A binder for this site has to cover a greasy helical surface while accommodating the charged side chains around it. Burying nonpolar groups is generally favorable, but burying a charge or a hydrogen-bonding group is costly unless it finds a partner. The target is a bacterial protoporphyrinogen IX dehydrogenase [quinone], and the design is a 64-residue helical minibinder. All structures and binding outcomes here come from computation, not from experiment.

Target sequence: MQKTIIVYSSVDGHTKEICQKIASQLEHQVDIVSVDDNPMIEDYDRIIIGASIRYGKYRESLFDFIDKNKNTIDTKKNAFFSVNVVARKKEKNKPETNPYVSKFLKNTNWIPKKIGVFAGKIDYPKYKLLDKYAIKFIMRITKGPTDTSKTYEFTDWDMVIEFARNI

Starting binder: QRSRIKERLLELLDRHPDSGDRLAFVIREILYETDDDEKAREAIRTLARFGDPEFAEEILRILQ

The predicted pose of the binder on its target:
Amino acid sequence: MQKTIIVYSSVDGHTKEICQKIASQLEHQVDIVSVDDNPMIEDYDRIIIGASIRYGKYRESLFDFIDKNKNTIDTKKNAFFSVNVVARKKEKNKPETNPYVSKFLKNTNWIPKKIGVFAGKIDYPKYKLLDKYAIKFIMRITKGPTDTSKTYEFTDWDMVIEFARNI
Amino acid sequence: QRSRIKERLLELLDRHPDSGDRLAFVIREILYETDDDEKAREAIRTLARFGDPEFAEEILRILQ
């Protein structure tokens, strides 16, 4: 029986929701674990790593985990997915066109066998004051949503399901 | 030439010691999501003035 682990790096819970959707499409045991728990991965047949962006950066613990485990990951079925708001735009919603996928690949020696990228969400009510207005300003310049009383989810769940079915 | 300016700004942001701070984040996101237009450039010039003077000078030089 194939055994899969999804290791996620997230600050807002949405990446974990995407992990749960991916797991629901797989026919075997799937463990979903935060990268911050530093999970042991040697006993899994497939390694999926998912990460969201905060302040234009992936968390350093993501790269520390990958660097520590790269040799093991390389010998197994593996995939990466990025979650970022830039992916809401059609011209940026593929691994080869998304700047945060490019940024990930430039910062690691790991070459994932499969790569996905999914639009995240803007959850203005959860943001601290300075972050809320920084994001509002970005959205005003880039012609995105600016009503700070609202949550905007951009995730195309069919794309998530298709990714899960092709890994 | 204009895509070269965007690339130079992004490279500068990646080299800056505080590349992950809120100011660099705002500038980077504008660059990722907009075509080169004068409103975006003016926003970046204004934002750069709140940063370290050497950082601001490098941005203004690239935007010339």

Each step edits the binder's template, meaning the best design so far, and is judged against it.

## Step 1: K6L and E33Y

Binder Lys6 lies near the like-charged target Lys92. Binder Glu33 forms salt bridges with target Arg88 and Lys89, hydrogen-bonds to Thr142 and packs against Val86. Replacing both brings a large predicted loss, and the template stays. The variant has no reliable docked position, so contacts cannot explain the result or show which edit matters.

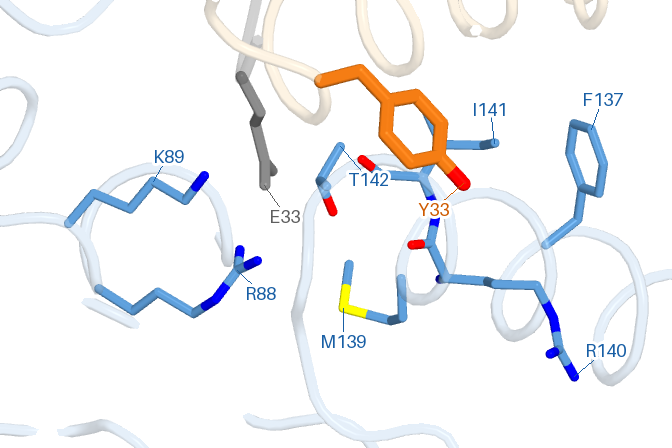
E33Y laid onto the earlier pose near target Arg88, Lys89 and Thr142, with the old side chain gray, the new one orange and target residues blue. In every panel, a dashed line is a polar contact in that particular model; the text follows the consensus of the predictions, so the two can differ.

## Step 2: F25Y and Q64S

Binder Phe25, on the second helix, rests against target Tyr55, Gly56 and Ile138, while the terminal Gln64 makes no lasting contact. The variant is inferior by the score and is dropped. Tyr25 keeps the same neighbors, but binder Arg22 leaves target Ala134, and a backbone hydrogen bond to target Lys89 disappears. The added hydroxyl may be awkward in these nonpolar surroundings, though it is not tested alone.

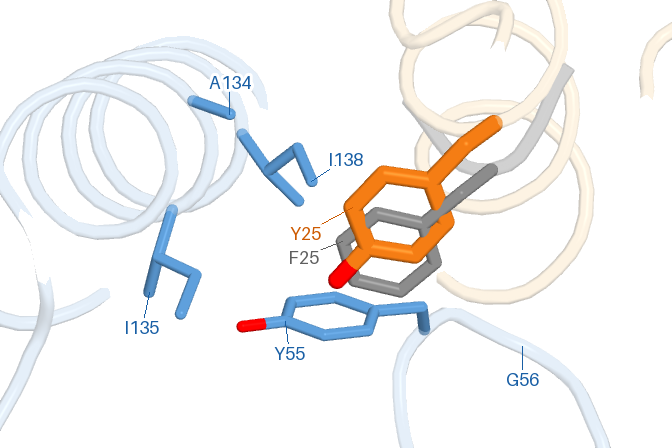
F25Y beside target Tyr55, Gly56 and Ile138.

## Step 3: R22H and E29K

Binder Arg22 lies across target Leu130 and Ala134 and pairs with Asp131. Binder Glu29 hydrogen-bonds to target Tyr100 and packs against it and Ile138. The edited design is expected to be a much weaker binder and is set aside. No trustworthy pose emerges. Losing the salt bridge could matter, as could swapping a hydrogen-bond acceptor for a cation near a lysine-rich surface.

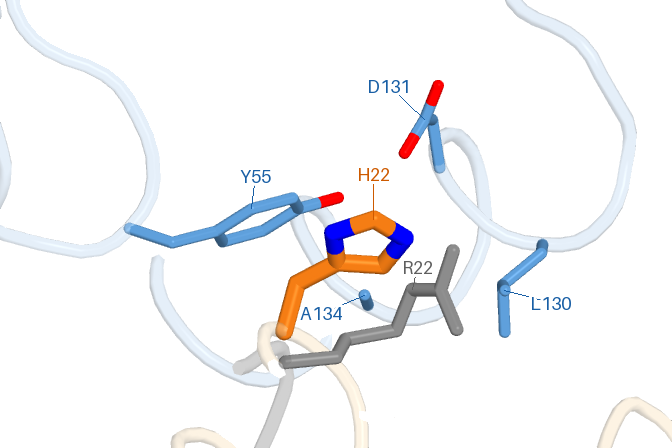
R22H near target Leu130, Asp131 and Ala134.

## Step 4: E11D and F25W

Binder Glu11, on the first helix, has no steady partner, and Phe25 touches target Tyr55, Gly56 and Ile138. The result is a predicted gain, and both edits enter the template. Trp25 keeps Tyr55 and Ile138 and trades Gly56 for Ala134 and Ile135, while binder Arg22 loses Ala134. The broader indole plausibly covers more nonpolar surface, although Asp11 may also contribute without touching the target.

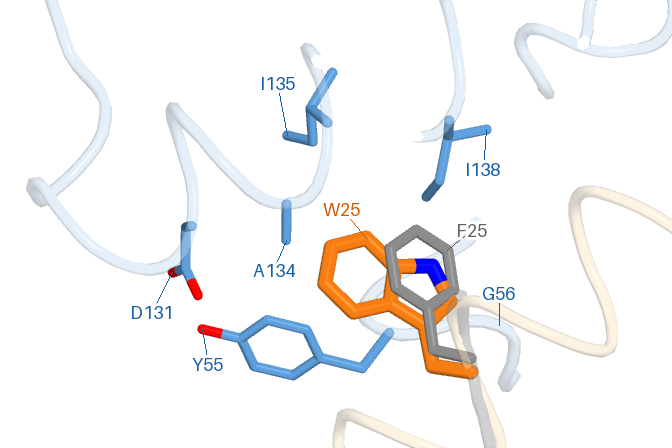
F25W among target Tyr55, Ala134, Ile135 and Ile138.

## Step 5: R22Y and E29K

Binder Arg22 now contacts target Leu130 and Asp131, and Glu29 still bonds to target Tyr100. This pair is far inferior by the score, leaving the template unchanged. Again the pose is unresolved. The edit shared with step 3 is E29K, which makes it a suspect, but both variants also remove the arginine.

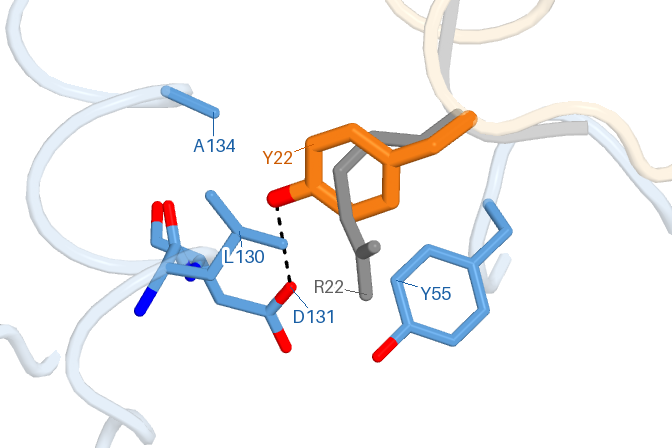
R22Y near target Leu130, Asp131 and Ala134.

## Step 6: R22I and E33Y

These edits remove the salt bridges from binder Arg22 to target Asp131 and from binder Glu33 to target Arg88 and Lys89. Predicted binding is essentially unchanged, so the template stays. Ile22 packs on target Leu130 and Ala134. Tyr33 hydrogen-bonds to the backbone of target Val85 and Val86 and nestles against Ile138, Met139 and Thr142.

Packing can apparently stand in for these ion pairs, which points further toward E29K in steps 3 and 5. Tyr33 is also tolerated in this setting, so step 1 cannot simply be blamed on it.

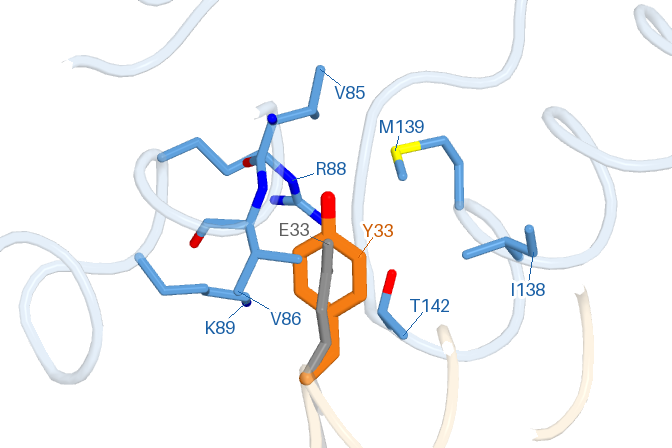
E33Y among target Val85, Val86, Arg88, Lys89 and Met139.

## Step 7: V26I, E29N and E33K

Binder Val26 packs against target Phe137 and Ile138, Glu29 bonds to target Tyr100, and Glu33 pairs with target Arg88 and Lys89. A large predicted loss follows, and none of the edits is kept. The model cannot place the binder with confidence. Lys33 would probably be repelled by its basic neighbors, and Asn29 may be too short to replace glutamate, but the effects cannot be separated.

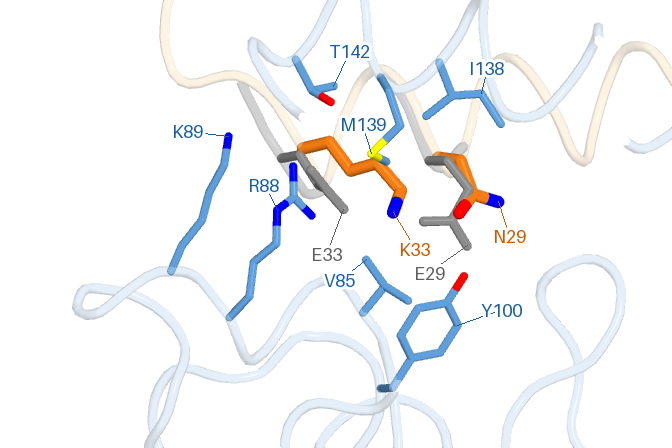
E33K and E29N laid onto the earlier pose near target Arg88, Lys89 and Tyr100.

## Step 8: Y32I, E33H and T34Y

Binder Tyr32 packs on target Pro99 and Tyr100 and has a backbone hydrogen bond to Lys92. Binder Glu33 holds its salt bridges, and Thr34, in the following loop, touches target Thr142. The variant is expected to bind much more weakly and is discarded.

Ile32 adds target Val86 but loses the Lys92 bond, His33 hydrogen-bonds to target Arg88, and Tyr34 bonds to the backbone of target Ile141. Elsewhere, binder Glu29 stops packing on Tyr100, and binder Arg28 nears the like-charged target Lys57. Disturbed packing around Tyr100 may outweigh the additions, though the contacts give no clear verdict.

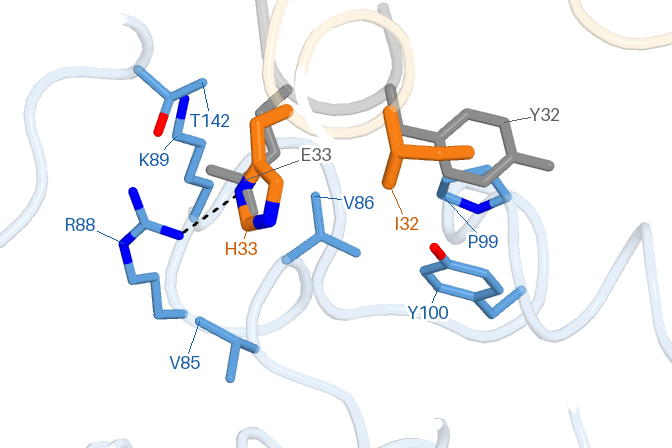
E33H and Y32I near target Val86, Arg88, Pro99 and Tyr100.

## Step 9: E29D and L47F

Binder Glu29 lies against target Tyr100 and Ile138, and Leu47, on the third helix, touches target Phe137. By the score the variant is far inferior, so the template stands. Asp29 retains the charge and the hydrogen bond but no longer packs on Tyr100, while Phe47 still meets Phe137. Even a new salt bridge from binder Asp14 to target Lys103 does not compensate. Glutamate's extra methylene may matter, or the bulkier Phe47 may strain the binder.

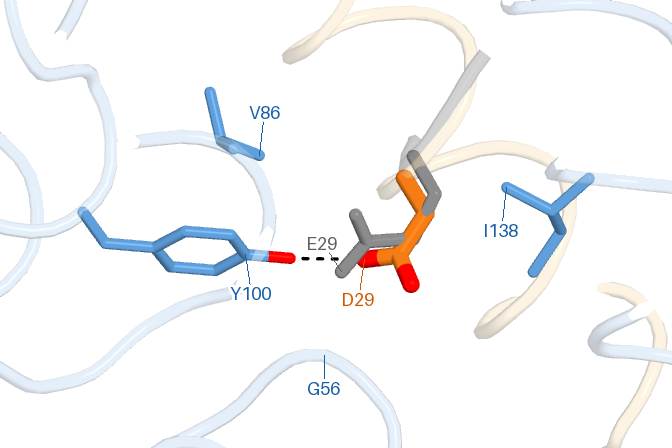
E29D beside target Tyr100 and Ile138.

## Step 10: E33M and K39R

Binder Glu33 pairs with target Arg88 and Lys89 and contacts Val86 and Thr142. Binder Lys39, on the third helix, rests on target Ile141. The variant is expected to be a stronger binder and becomes the template.

Met33 packs among target Val85, Val86, Lys89, Met139 and Thr142. Arg39 stays on Ile141, near the like-charged target Lys143. Binder Ile30 also picks up target Ile138, and Tyr32 picks up target Val86. A flexible nonpolar chain probably suits this partly greasy pocket and avoids the cost of desolvating a carboxylate, though both edits share the credit.

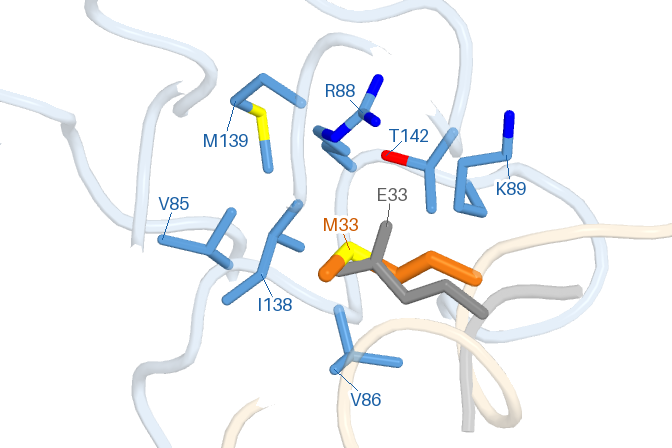
E33M among target Val85, Val86, Lys89, Met139 and Thr142.

## Step 11: V26T, D37E and G51A

Binder Val26 now touches only target Ile138, and neither Asp37 nor Gly51 has a steady target contact. The combination is superior by the score, and all three edits are carried forward. Thr26, similar in shape to valine, keeps Ile138. Binder Arg22 regains target Ala134, and Lys6 again approaches target Lys92. These small changes explain little. Glutamate and alanine favor helices more than the residues they replace, so a steadier fold is one possibility.

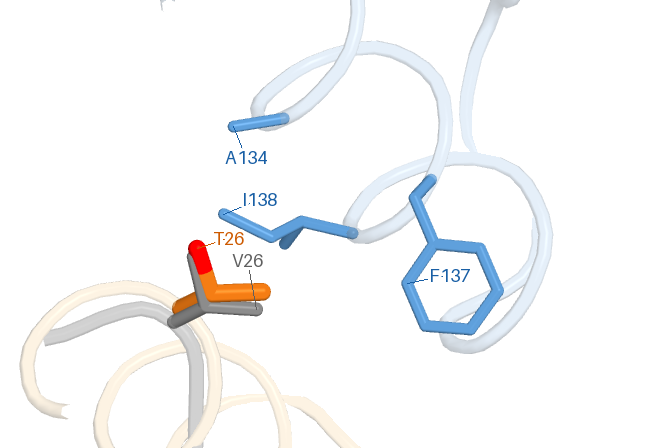
V26T near target Ala134, Phe137 and Ile138.

## Step 12: I30L and A43V

Binder Ile30 and Ala43 both pack against target Phe137 and Ile141, and Ile30 also reaches Ile138. Together the edits give a predicted loss and are not adopted. Leu30 loses Phe137, Val43 loses Ile141, and binder Arg39 gives up both its packing on Ile141 and a hydrogen bond to that residue's backbone. This patch seems sensitive to shape, since even conservative nonpolar replacements loosen it.

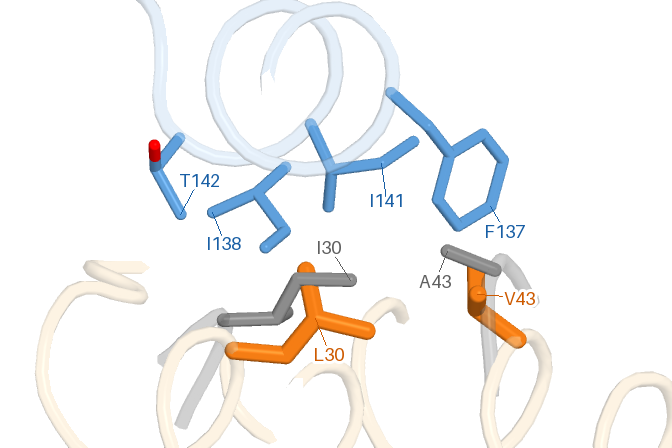
I30L and A43V beside target Phe137, Ile138 and Ile141.

## Step 13: E29R and A40Y

Binder Glu29 bonds to target Tyr100, while Ala40 only grazes target Ile141. The predicted loss is large, and the template is retained. Arg29 touches target Ile138 but not Tyr100, and Tyr40 finds no steady partner. The binder shifts, with Trp25 leaving target Ile135. Glu29 may help set the docking position, although the bulk of Tyr40 could also displace it.

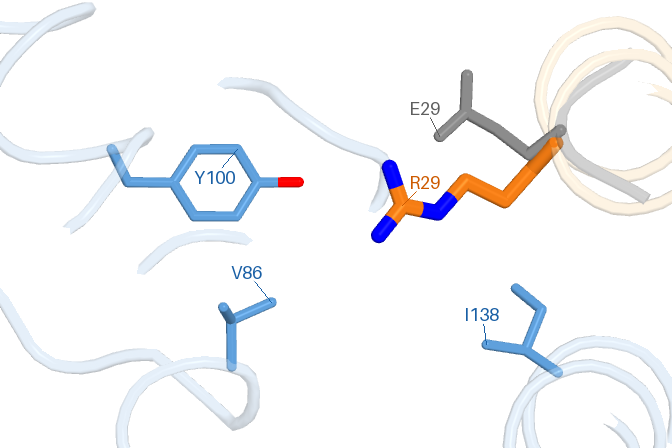
E29R near target Tyr100 and Ile138, with the old binder laid onto the new pose.

## Step 14: E29G and A43D

Binder Glu29 contacts target Tyr100 and Ile138, and Ala43 contacts target Phe137 and Ile141. This design is expected to be a weaker binder and is not kept. Gly29 merely brushes Ile138. Asp43 keeps Phe137 and trades Ile141 for a salt bridge with target Arg140, which may soften the loss. The binder shifts much as in step 13, suggesting that the missing link to Tyr100 is the common cause.

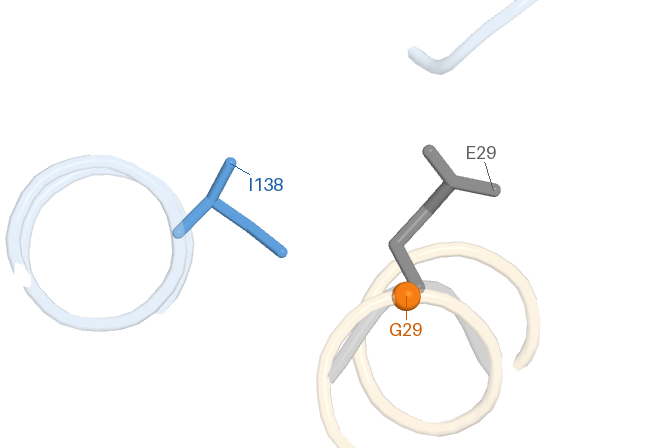
E29G beside target Ile138, with the old binder laid onto the new pose.

## Step 15: S19E and R39K

Binder Ser19 sits in a loop without a steady partner, and Arg39 packs on target Ile141 and bonds to its backbone. The score is about level, and the template stays. Glu19 only skims target Lys57. Lys39 keeps the packing and bonds to the backbone of target Arg140 instead. Either long cation seems adequate, which favors Met33 as the source of the gain in step 10.

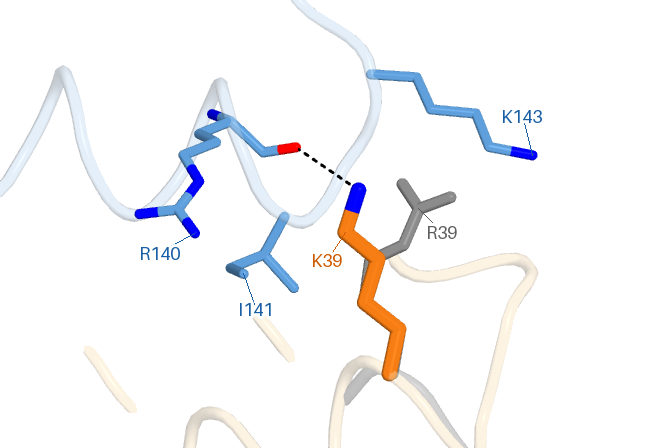
R39K near target Arg140, Ile141 and Lys143.

## Step 16: S19G and W25F

Binder Ser19 has no lasting contact, and Trp25 covers target Tyr55, Ile135 and Ile138. Predicted binding hardly changes, so the template remains. Gly19 finds no partner, and Phe25 trades Ile135 for target Gly56. Phenylalanine appears sufficient in this setting, which cautions against crediting step 4 to tryptophan alone.

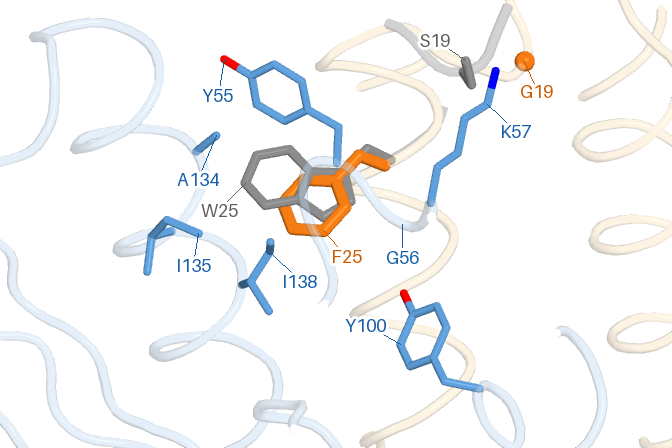
W25F and S19G, with target Tyr55, Gly56, Ile135 and Ile138.

## What the target asks for

The best design is the template from step 11, carrying E11D, F25W, V26T, E33M, D37E, K39R and G51A. It has a confidently modelled interface and is expected to be a much stronger binder than the starting design.

Final binder: QRSRIKERLLDLLDRHPDSGDRLAWTIREILYMTDDEERAREAIRTLARFADPEFAEEILRILQ

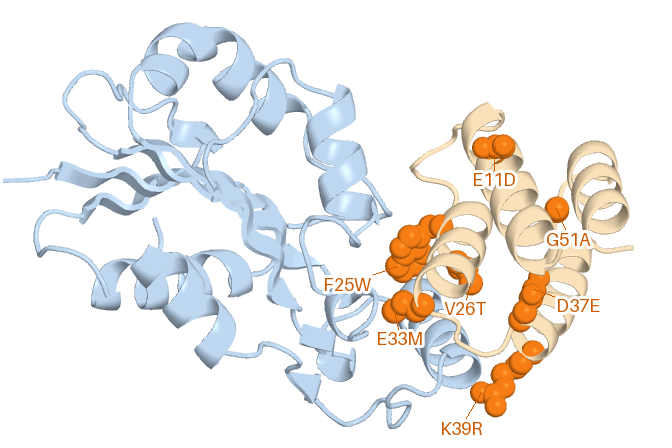
The final complex, with the target pale blue, the binder pale orange and side chains that differ from the start as orange spheres.

The predictions favor an interface carried by the binder's second helix. Position 25 suits tryptophan or phenylalanine against target Tyr55 and Ile138. Position 29 calls for glutamate, which both bonds to and packs on target Tyr100. Every variant replacing it shows a predicted loss, though always alongside other edits. Binder Tyr32 covers target Pro99 and Tyr100, and position 33 favors methionine reaching target Val85, Val86 and Met139, with glutamate or tyrosine workable.

Binder Ile30 and the small Ala43 fit target Phe137 and Ile141, with Leu47 also on Phe137. Position 39 accepts arginine or lysine, position 26 threonine or valine, and position 22 arginine or, with Tyr33, isoleucine.

The predictions discourage shortening or reversing the charge of binder Glu29, placing a cation at position 33 beside target Arg88 and Lys89, and reshaping the packing around target Phe137 and Ile141. Overall, they favor close nonpolar fit and a well-placed bond to Tyr100 over additional salt bridges.